Target, an SCP2 domain-containing protein from Methanomassiliicoccales: MTVRPQLEDTIAKFHKKVEKDAELKKELQGVTKKVNINLCTETYCFTLKDAKVEGFTEGLYDTSDIVIESDCQTVADLYSGKMKVMKAWALRKIRLKGSLEDVMKLRKFF

Starting antibody Fv (heavy chain H: and light chain L:, each numbered sequentially; unprefixed residues are the target's): VH: QVQLTESGPGLVAPSQSLSITCTVSGFKLTRHNVHWVRQPPGKGLEWLVVITPKGGKYYNSALKSRLSISKDNSKSQVFLKMNSLQTDDTAMYYCARNNDFDYWGQGTTLTVSS VL: DIELTQSPATLSVTPGDSVSLSCRASQSISTALHWYQQKSHESPRLLIKYANTLESGIPSRFSGSGSGTDFTLSINSVETEDFGMYFCQQSFEVPFTFGGGTKLEIK

Co-folded model of the target and the binder:
């Protein structure tokens, strides 16, 4: 099962949230972060720059500020709606790697 | 410049094993999926297997008992092994990158004949 | 396994014609559908990824549409270099599968 549509929807929702929240937009000005996503058979990367997700594509950067990882069972559960993202995080089914500040910010906005 | 290049034995007898190698350049095996796909002469394409950046392996269930994939990240090589070859395993064997197969090798021909 | 059914099996056209090629999936695959061109004695070449995204370096006369089970590759004003085989492929779930192909040939 692929979760690319859910990732793209999440990105779209993030952009709409930024449009409506001037404090969030201000907080993310001047911020540039590279994100790698490794989810079972799926690999993606993107850059968060000035409150915008740019360059979402297959593959991984050589180095990134944040890594999002999960296994095949968790990906299937998220796709089906059997498991919510926050529950998967609490059960350590989705691993976010990076600085504490970056991980906390990612969890807050997504 | 992204490139994938397959190499293999060309001709193999029935019941023997195949070993073929995909050598990549222009990207790292720790960053991209690599797949094996085959095409019998004059026929369509059949997906065989994928190896992921972290070494996860996912096989076409119809062939799983005969297939093995591995890689050497430092040598930029992906290895496919297939046991118990039959004449209907005769095909062009390709490696390809990512899940949208954005780059393919030129392919290597395997002929299984006595 | 997800079956992809391509139709027609063969399209015979004159350069300058516009054509559409169909790929139908046996179950919903969302937008995880890719289109390839394969000319004689060559490897496949990615044309369209994720149903409707044109791959870099592919002429704009190629376009893709659809989601779920029904997908279309369109070629606006066929050129002589476009003749060959066209395959669809799904990456929704393993095992990944290909359609049987459509042959585009000169009339």
């Amino acid at each position: 099962m692929t979760v690319r549509p859910q990732l793209e929807d999440t990105i779209a929702k993030f952009h709409k949230k930024v449009e409506k929240d001037a404090e969030l937009k201000k907080e993310l000005q001047g911020v540039t972060k590279k994100v790698n996503i490794n989810l079972c058979t799926e690999t993606y990367c993107f850059t968060l720059k000035d409150a915008k997700v740019e360059g979402f594509t297959e593959g991984l950067y050589d180095t990134s500020d944040i890594v999002i990882e999960s296994d095949c069972q968790t990906v299937a559960d998220l796709y089906s709606g059997k498991m919510k993202v926050m529950k998967a995080w609490a059960l350590r089914k989705i691993r976010l790697k990076g600085s504490l500040e970056d991980v906390m910010k990612l969890r807050k906005f997504f | 410049q992204v490139q994938l290049t397959e190499s293999g034995p060309g001709l193999v007898a029935p019941s023997q094993s195949l070993s073929i190698t995909c050598t990549v350049s222009g990207f790292k095996l720790t960053r991209h999926n690599v797949h094996w796909v085959r095409q019998p002469p004059g026929k369509g394409l059949e997906w065989l297997v994928v190896i992921t950046p972290k070494g996860g392996k996912y096989y076409n269930s119809a062939l799983k008992s005969r297939l093995s994939i591995s890689k050497d990240n430092s040598k930029s090589q992906v290895f496919l092994k297939m046991n118990s070859l039959q004449t209907d395993d005769t095909a062009m064997y390709y490696c390809a990158r990512n899940n949208d197969f954005d780059y393919w090798g030129q392919g290597t021909t395997l002929t299984v004949s006595s | 396994d997800i079956e992809l059914t391509q139709s027609p099996a063969t399209l015979s056209v004159t350069p300058g014609d516009s054509v559409s090629l169909s790929c139908r999936a046996s179950q919903s695959i969302s937008t995880a559908l890719h289109w390839y061109q394969q000319k004689s004695h060559e490897s496949p070449r990615l044309l369209i990824k994720y149903a409707n995204t044109l791959e870099s370096g592919i002429p704009s006369r190629f376009s893709g549409s659809g989601s779920g089970t029904d997908f279309t590759l369109s070629i606006n004003s066929v050129e002589t270099e476009d003749f060959g085989m066209y395959f669809c492929q799904q990456s929704f779930e393993v095992p990944f599968t290909f359609g049987g192909g459509t042959k585009l040939e000169i009339k």

Nothing here is measured: all structures and binding effects are computed predictions.

## Mutant 1

H:Pro53→Phe/L:Phe92→Pro alters two contact sites. H:Pro53 in CDR-H2 rests on Thr43 and Leu60, while L:Phe92 in CDR-L3 lies against Met1, Thr2 and Tyr79 and pairs its backbone with the first two.

Predicted binding gets far worse, and the starting Fv remains the working design. No reliable bound arrangement emerges. Phenylalanine may crowd H:53, and proline cannot donate a backbone hydrogen bond, but either could be responsible.

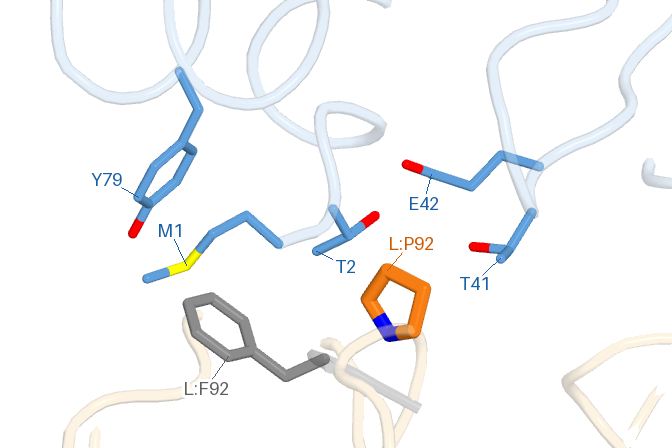
L:Phe92→Pro, overlaid on the earlier pose near Met1, Thr2 and Tyr79, with the old side chain gray, the new orange and target residues blue. Each close-up shows one of several predicted models, with close polar atoms joined by dashes; the text goes by what most predictions agree on, which may be fewer bonds.

## Mutant 2

In H:Lys54→Asn/H:Asp100→Ser, the CDR-H2 lysine starts out salt-bridged to Glu69, and the CDR-H3 aspartate sits near the like-charged Glu58.

The pair is predicted to bind more tightly and becomes the working design. H:Asn54 only grazes Asn38, while H:Ser100 hydrogen-bonds to Glu58 through both backbone and side chain. Replacing repulsion with hydrogen bonds plausibly outweighs the lost salt bridge.

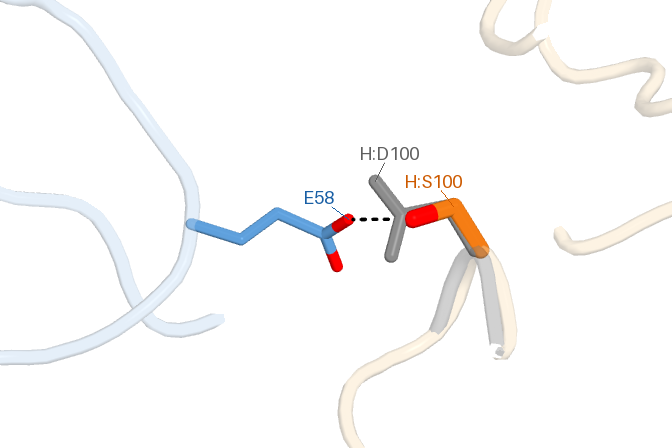
H:Asp100→Ser beside Glu58.

## Mutant 3

L:Asn52→Thr/L:Glu55→Gln changes two CDR-L2 residues with no lasting target contact.

It would seem that predicted affinity stays about where it was, and neither mutation is kept. The new side chains also stay clear of the target, which probably explains the indifference.

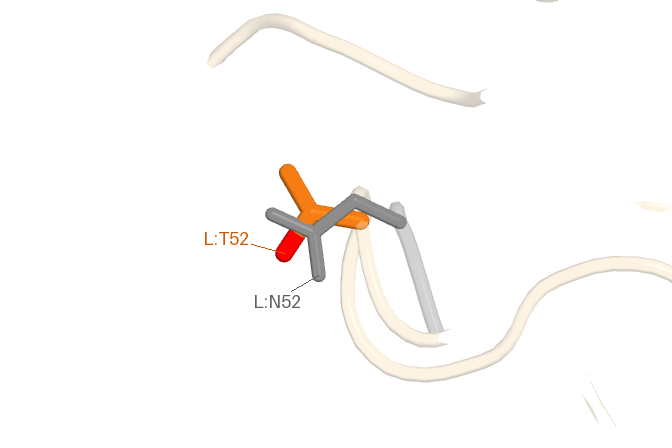
L:Asn52→Thr, with no target residue near enough to draw.

## Mutant 4

H:Pro53→Gly/L:Phe92→Ile replaces the proline on Thr43 and Leu60 and the aromatic ring by Met1, Thr2 and Tyr79.

For this variant, the modelled interface binds far worse, and the working design stands. Again the complex cannot be placed with confidence. Glycine may loosen CDR-H2, and branched isoleucine may fit poorly where a flat ring lay. Because both sites change together, as in mutant 1, their effects cannot be separated.

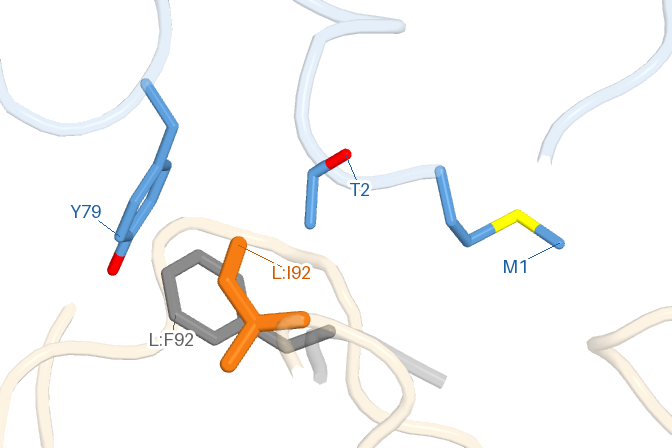
L:Phe92→Ile near Met1, Thr2 and Tyr79.

## Mutant 5

L:Glu55→Gln/L:Val94→Leu combines a non-contacting CDR-L2 position with a CDR-L3 valine that just brushes Thr41.

Here predicted binding gets better, and both mutations join the working design. L:Gln55 makes no contact, L:Leu94 still only brushes Thr41, and H:Tyr58 loses its packing on Cys40. The contacts do not explain the gain, although the neutral result with L:Gln55 in mutant 3 hints at the leucine.

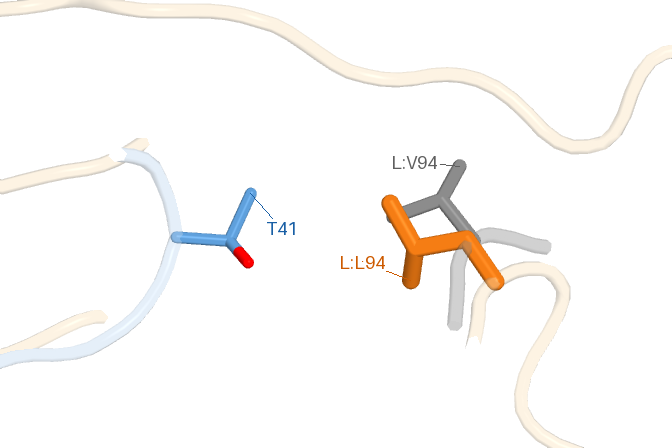
L:Val94→Leu next to Thr41.

## Mutant 6

H:Asn54→Lys/L:Phe92→Tyr/L:Leu94→Pro changes two residues that graze Asn38 and Thr41, respectively H:54 and L:94, plus the ring on Met1, Thr2 and Tyr79.

The binder probably holds less tightly, by prediction, and the mutant is dropped. H:Lys54 regains the Glu69 salt bridge. L:Tyr92 packs on Met1 and Thr2 but leaves Tyr79, and its backbone bond shifts from Thr2 to Met1. L:Pro94 loses Thr41 and may distort CDR-L3, though no mutation is isolated.

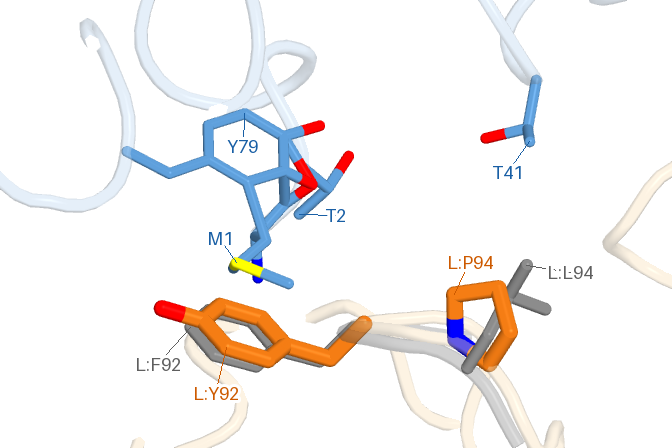
L:Phe92→Tyr/L:Leu94→Pro with Met1, Thr2, Thr41 and Tyr79.

## Mutant 7

The mutations are H:Arg31→Leu/H:Ser100→Arg/L:Ser91→Thr. H:Arg31 in CDR-H1 packs on Leu60 and Asp62, pairs backbones with Leu60 and salt-bridges Asp62. H:Ser100 bonds to Glu58, and L:Ser91 in CDR-L3 skims Thr2.

Computed affinity appears essentially unchanged, so nothing is carried forward. H:Leu31 gives up the salt bridge but keeps the backbone bond and extends its packing to Tyr61. H:Arg100 salt-bridges Glu58 and hydrogen-bonds to Thr57, while L:Thr91 still skims Thr2. L:Tyr50 trades packing on Glu58 for a bond to Arg4. Gains and losses may cancel.

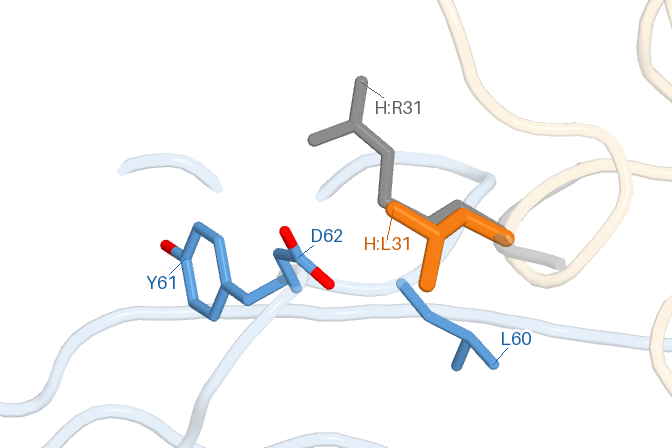
H:Arg31→Leu alongside Leu60, Tyr61 and Asp62.

## Mutant 8

H:Leu29→Val/H:Lys57→Glu/L:Phe92→Tyr alters non-contacting residues in CDR-H1 and CDR-H2, along with the ring on Met1, Thr2 and Tyr79.

This variant is predicted to bind better and becomes the working design. L:Tyr92 gives up Tyr79 but pairs its backbone with Met1 as well as Thr2. H:Val29 and H:Glu57 stay off the target and could act through loop shape or overall charge. The credit cannot be divided, but tyrosine is evidently acceptable at L:92.

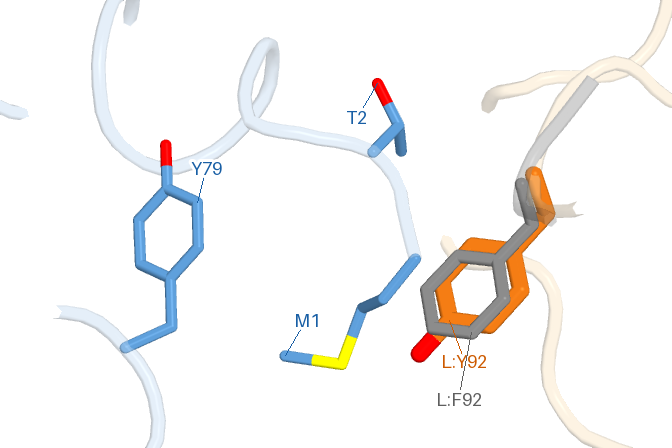
L:Phe92→Tyr with Met1, Thr2 and Tyr79.

## Mutant 9

In H:Arg31→Lys/H:Asn98→Gln, the arginine lies on Leu60 and Asp62 and bonds to the backbone from Leu60 through Asp62. The CDR-H3 asparagine packs on Glu58.

When it comes to these two mutations, predicted binding stays about level, and the working design is unchanged. H:Lys31 keeps its packing and the Leu60 bond but loses the other bonds. The H:Lys28 salt bridge to Asp62 and H:His32 packing on Gly59 also go. H:Gln98 stays on Glu58 and reaches the Gly59 backbone, perhaps compensating.

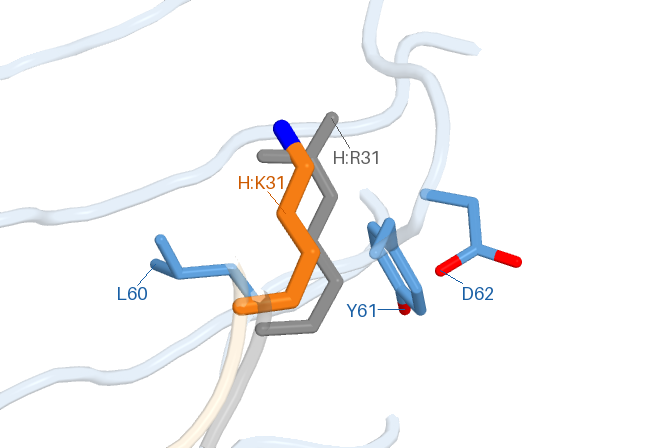
H:Arg31→Lys beside Leu60, Tyr61 and Asp62.

## Mutant 10

H:Asn54→Lys/L:Leu94→Pro replaces the residues that lightly touch Asn38 and Thr41.

The prediction leaves the binder attached less tightly, and neither mutation is kept. H:Lys54 bridges to Glu69 but also approaches the positive Arg95 and Lys97, which may offset that attraction. L:Pro94 again loses Thr41. Both mutations also occur in mutant 6, so either could underlie the two declines.

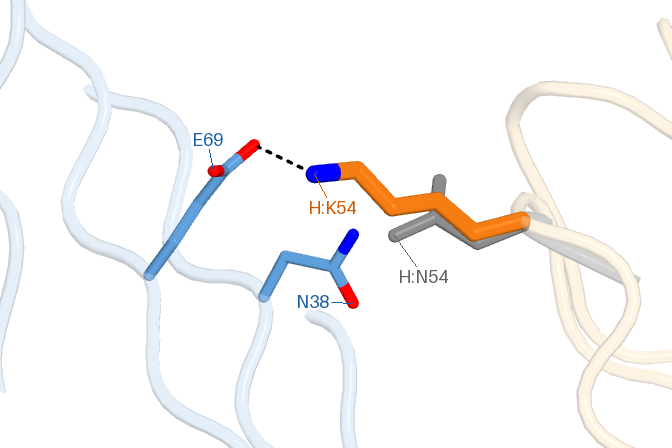
H:Asn54→Lys with Asn38 and Glu69.

## Mutant 11

H:Asn54→Lys/L:Asn52→Asp changes the asparagine at the edge of Asn38 and a CDR-L2 asparagine away from the target.

It would seem that modelled affinity ends up much where it was, and the working design stands. H:Lys54 forms its Glu69 salt bridge, and L:Asp52 touches nothing. The bridge apparently adds little, and the lysine's harmlessness here points toward L:Pro94 in the earlier losses.

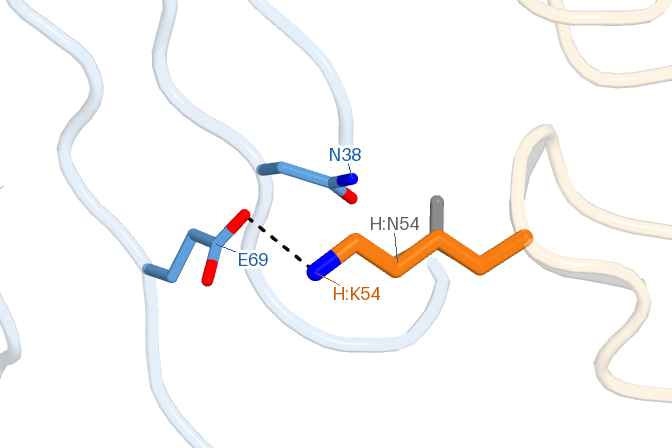
H:Asn54→Lys near Asn38 and Glu69.

## Mutant 12

H:Val29→Leu/L:Asn52→Asp/L:Leu94→Pro alters two non-contacting positions and the leucine bordering Thr41.

For this variant, the interface is computed to bind far worse, and it is set aside. H:Leu29 and L:Asp52 make no contact, and L:Pro94 leaves Thr41, although H:Arg31 gains a salt bridge to Asp62. Every mutant with L:Pro94 has declined, suggesting that CDR-L3 tolerates its backbone constraint poorly. Reverting H:29 may deepen the loss.

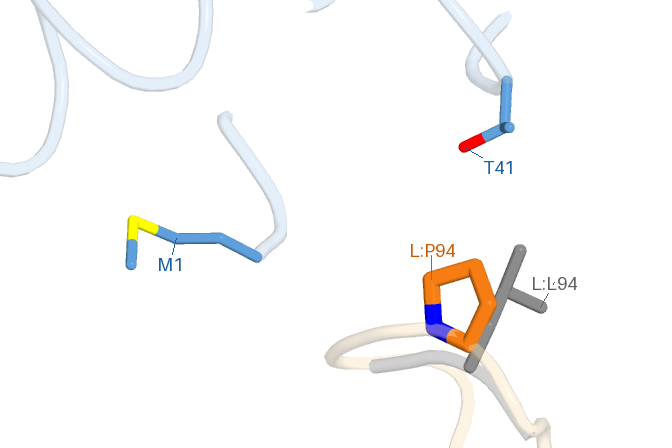
L:Leu94→Pro near Met1 and Thr41.

## Mutant 13

H:Thr30→Leu/L:Ala32→His enlarges a CDR-H1 residue that grazes Leu60 and a CDR-L1 residue that grazes Thr2.

Predicted binding gets much worse, so the working design is retained. H:Leu30 remains marginal. L:His32 hydrogen-bonds to Thr2 and packs on Thr2, Arg4 and Pro5, and H:Arg31 salt-bridges Asp62. These added contacts do not account for a loss. The histidine may crowd the target's N-terminus, or the leucine may unsettle CDR-H1.

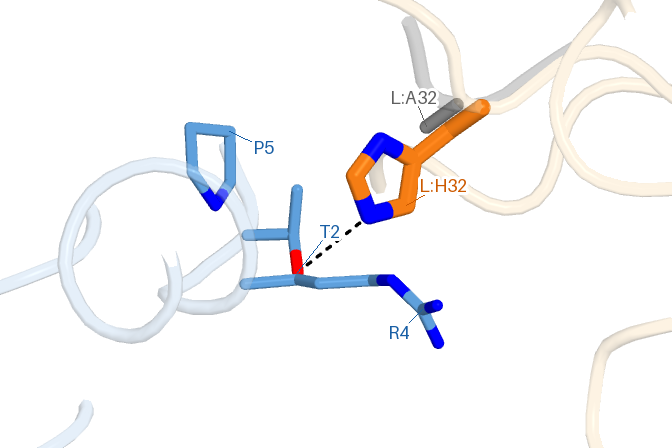
L:Ala32→His with Thr2, Arg4 and Pro5.

## Mutant 14

H:Arg31→Phe/H:Asn98→Val makes two polar residues hydrophobic: the arginine bonded along Leu60 to Asp62, and the asparagine against Glu58.

This probably weakens binding, as modelled, and the mutant is not adopted. H:Phe31 keeps its packing and the Leu60 backbone bond but loses the bonds to Tyr61 and Asp62. H:Lys28 loses Asp62 altogether, while H:Val98 still packs on Glu58. Since leucine at H:31 was tolerated in mutant 7, the ring's bulk or valine against a carboxylate seems a likelier cause than loss of arginine alone.

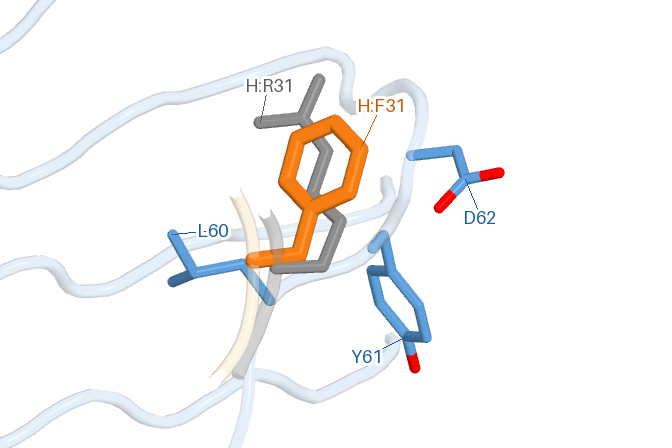
H:Arg31→Phe against Leu60, Tyr61 and Asp62.

## Mutant 15

H:Thr52→Ser/H:Asn54→Ser shortens two CDR-H2 side chains, one packed on Thr41 and the other just reaching Asn38.

Expected affinity seems about the same, and neither mutation is taken up. H:Ser52 packs on Cys40 and Thr41, and H:Ser54 skims Cys40 and Cys72. H:Asn33 gains packing on Thr41 and H:Arg31 bridges to Asp62, but L:Tyr92 loses its Met1 backbone bond. Small polar residues appear interchangeable here.

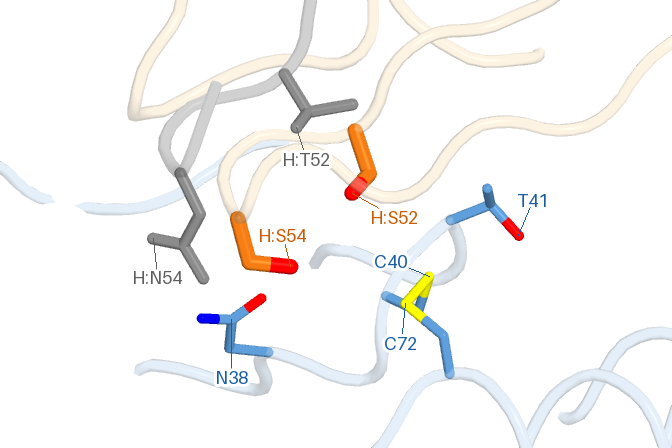
H:Thr52→Ser/H:Asn54→Ser among Asn38, Cys40, Thr41 and Cys72.

## Mutant 16

In H:Asn99→Leu/L:Tyr50→Asn, the CDR-H3 asparagine bonds to the Thr41 backbone and, through its own backbone, to Glu58. The CDR-L2 tyrosine packs on Arg4 and Glu58 and hydrogen-bonds to the latter.

This variant's interface is predicted to bind far worse, and it is discarded. H:Leu99 merely packs on Glu42, L:Asn50 hardly reaches Arg4, and H:Ser100 loses its backbone bond to Glu58. A new salt bridge from H:Arg31 to Asp62 does not rescue it. The pair likely dismantles the network around Glu58.

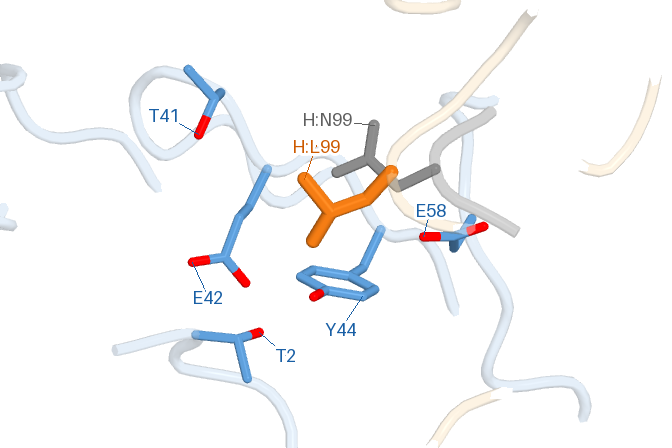
H:Asn99→Leu with Thr41, Glu42 and Glu58.

## The resulting design

The best design is mutant 8, which carries H:Leu29→Val/H:Lys54→Asn/H:Lys57→Glu/H:Asp100→Ser/L:Glu55→Gln/L:Phe92→Tyr/L:Val94→Leu. It is predicted to bind far better than the starting Fv, with a confidently modelled interface.

Final sequence: VH: QVQLTESGPGLVAPSQSLSITCTVSGFKVTRHNVHWVRQPPGKGLEWLVVITPNGGEYYNSALKSRLSISKDNSKSQVFLKMNSLQTDDTAMYYCARNNSFDYWGQGTTLTVSS VL: DIELTQSPATLSVTPGDSVSLSCRASQSISTALHWYQQKSHESPRLLIKYANTLQSGIPSRFSGSGSGTDFTLSINSVETEDFGMYFCQQSYELPFTFGGGTKLEIK

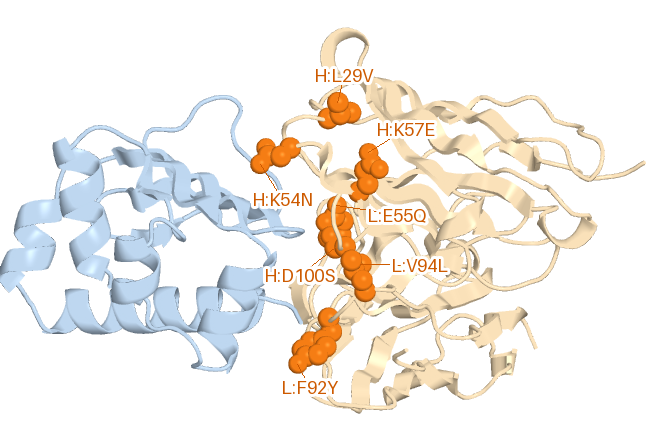
The whole final complex, with the target pale blue, the binder pale orange and side chains that differ from the start as orange spheres.

## What the target wants

The predictions favor surrounding Glu58 with hydrogen-bond donors: asparagine at H:99, tyrosine at L:50 and serine, or possibly arginine, at H:100, with a polar amide packed alongside at H:98. They favor an aromatic ring at L:92, where the backbone pairs with Met1 and Thr2, and retaining H:Pro53 on Thr43 and Leu60. Thr41 is held by H:Asn33, H:Asn99, H:Tyr58 and a small polar residue at H:52, with L:Leu94 at the margin. H:Arg31 and H:Lys28 cover Leu60 to Asp62, although the Leu60 backbone bond survives every substitution at H:31.

The predictions argue against an acid beside Glu58, proline at L:94, and the paired changes that enlarge H:30 and L:32 or make H:31 and H:98 hydrophobic. Extra salt bridges to Glu69 or Asp62 bring no dependable predicted gain. Since all mutations were tried in combination, these preferences for individual positions remain inferences.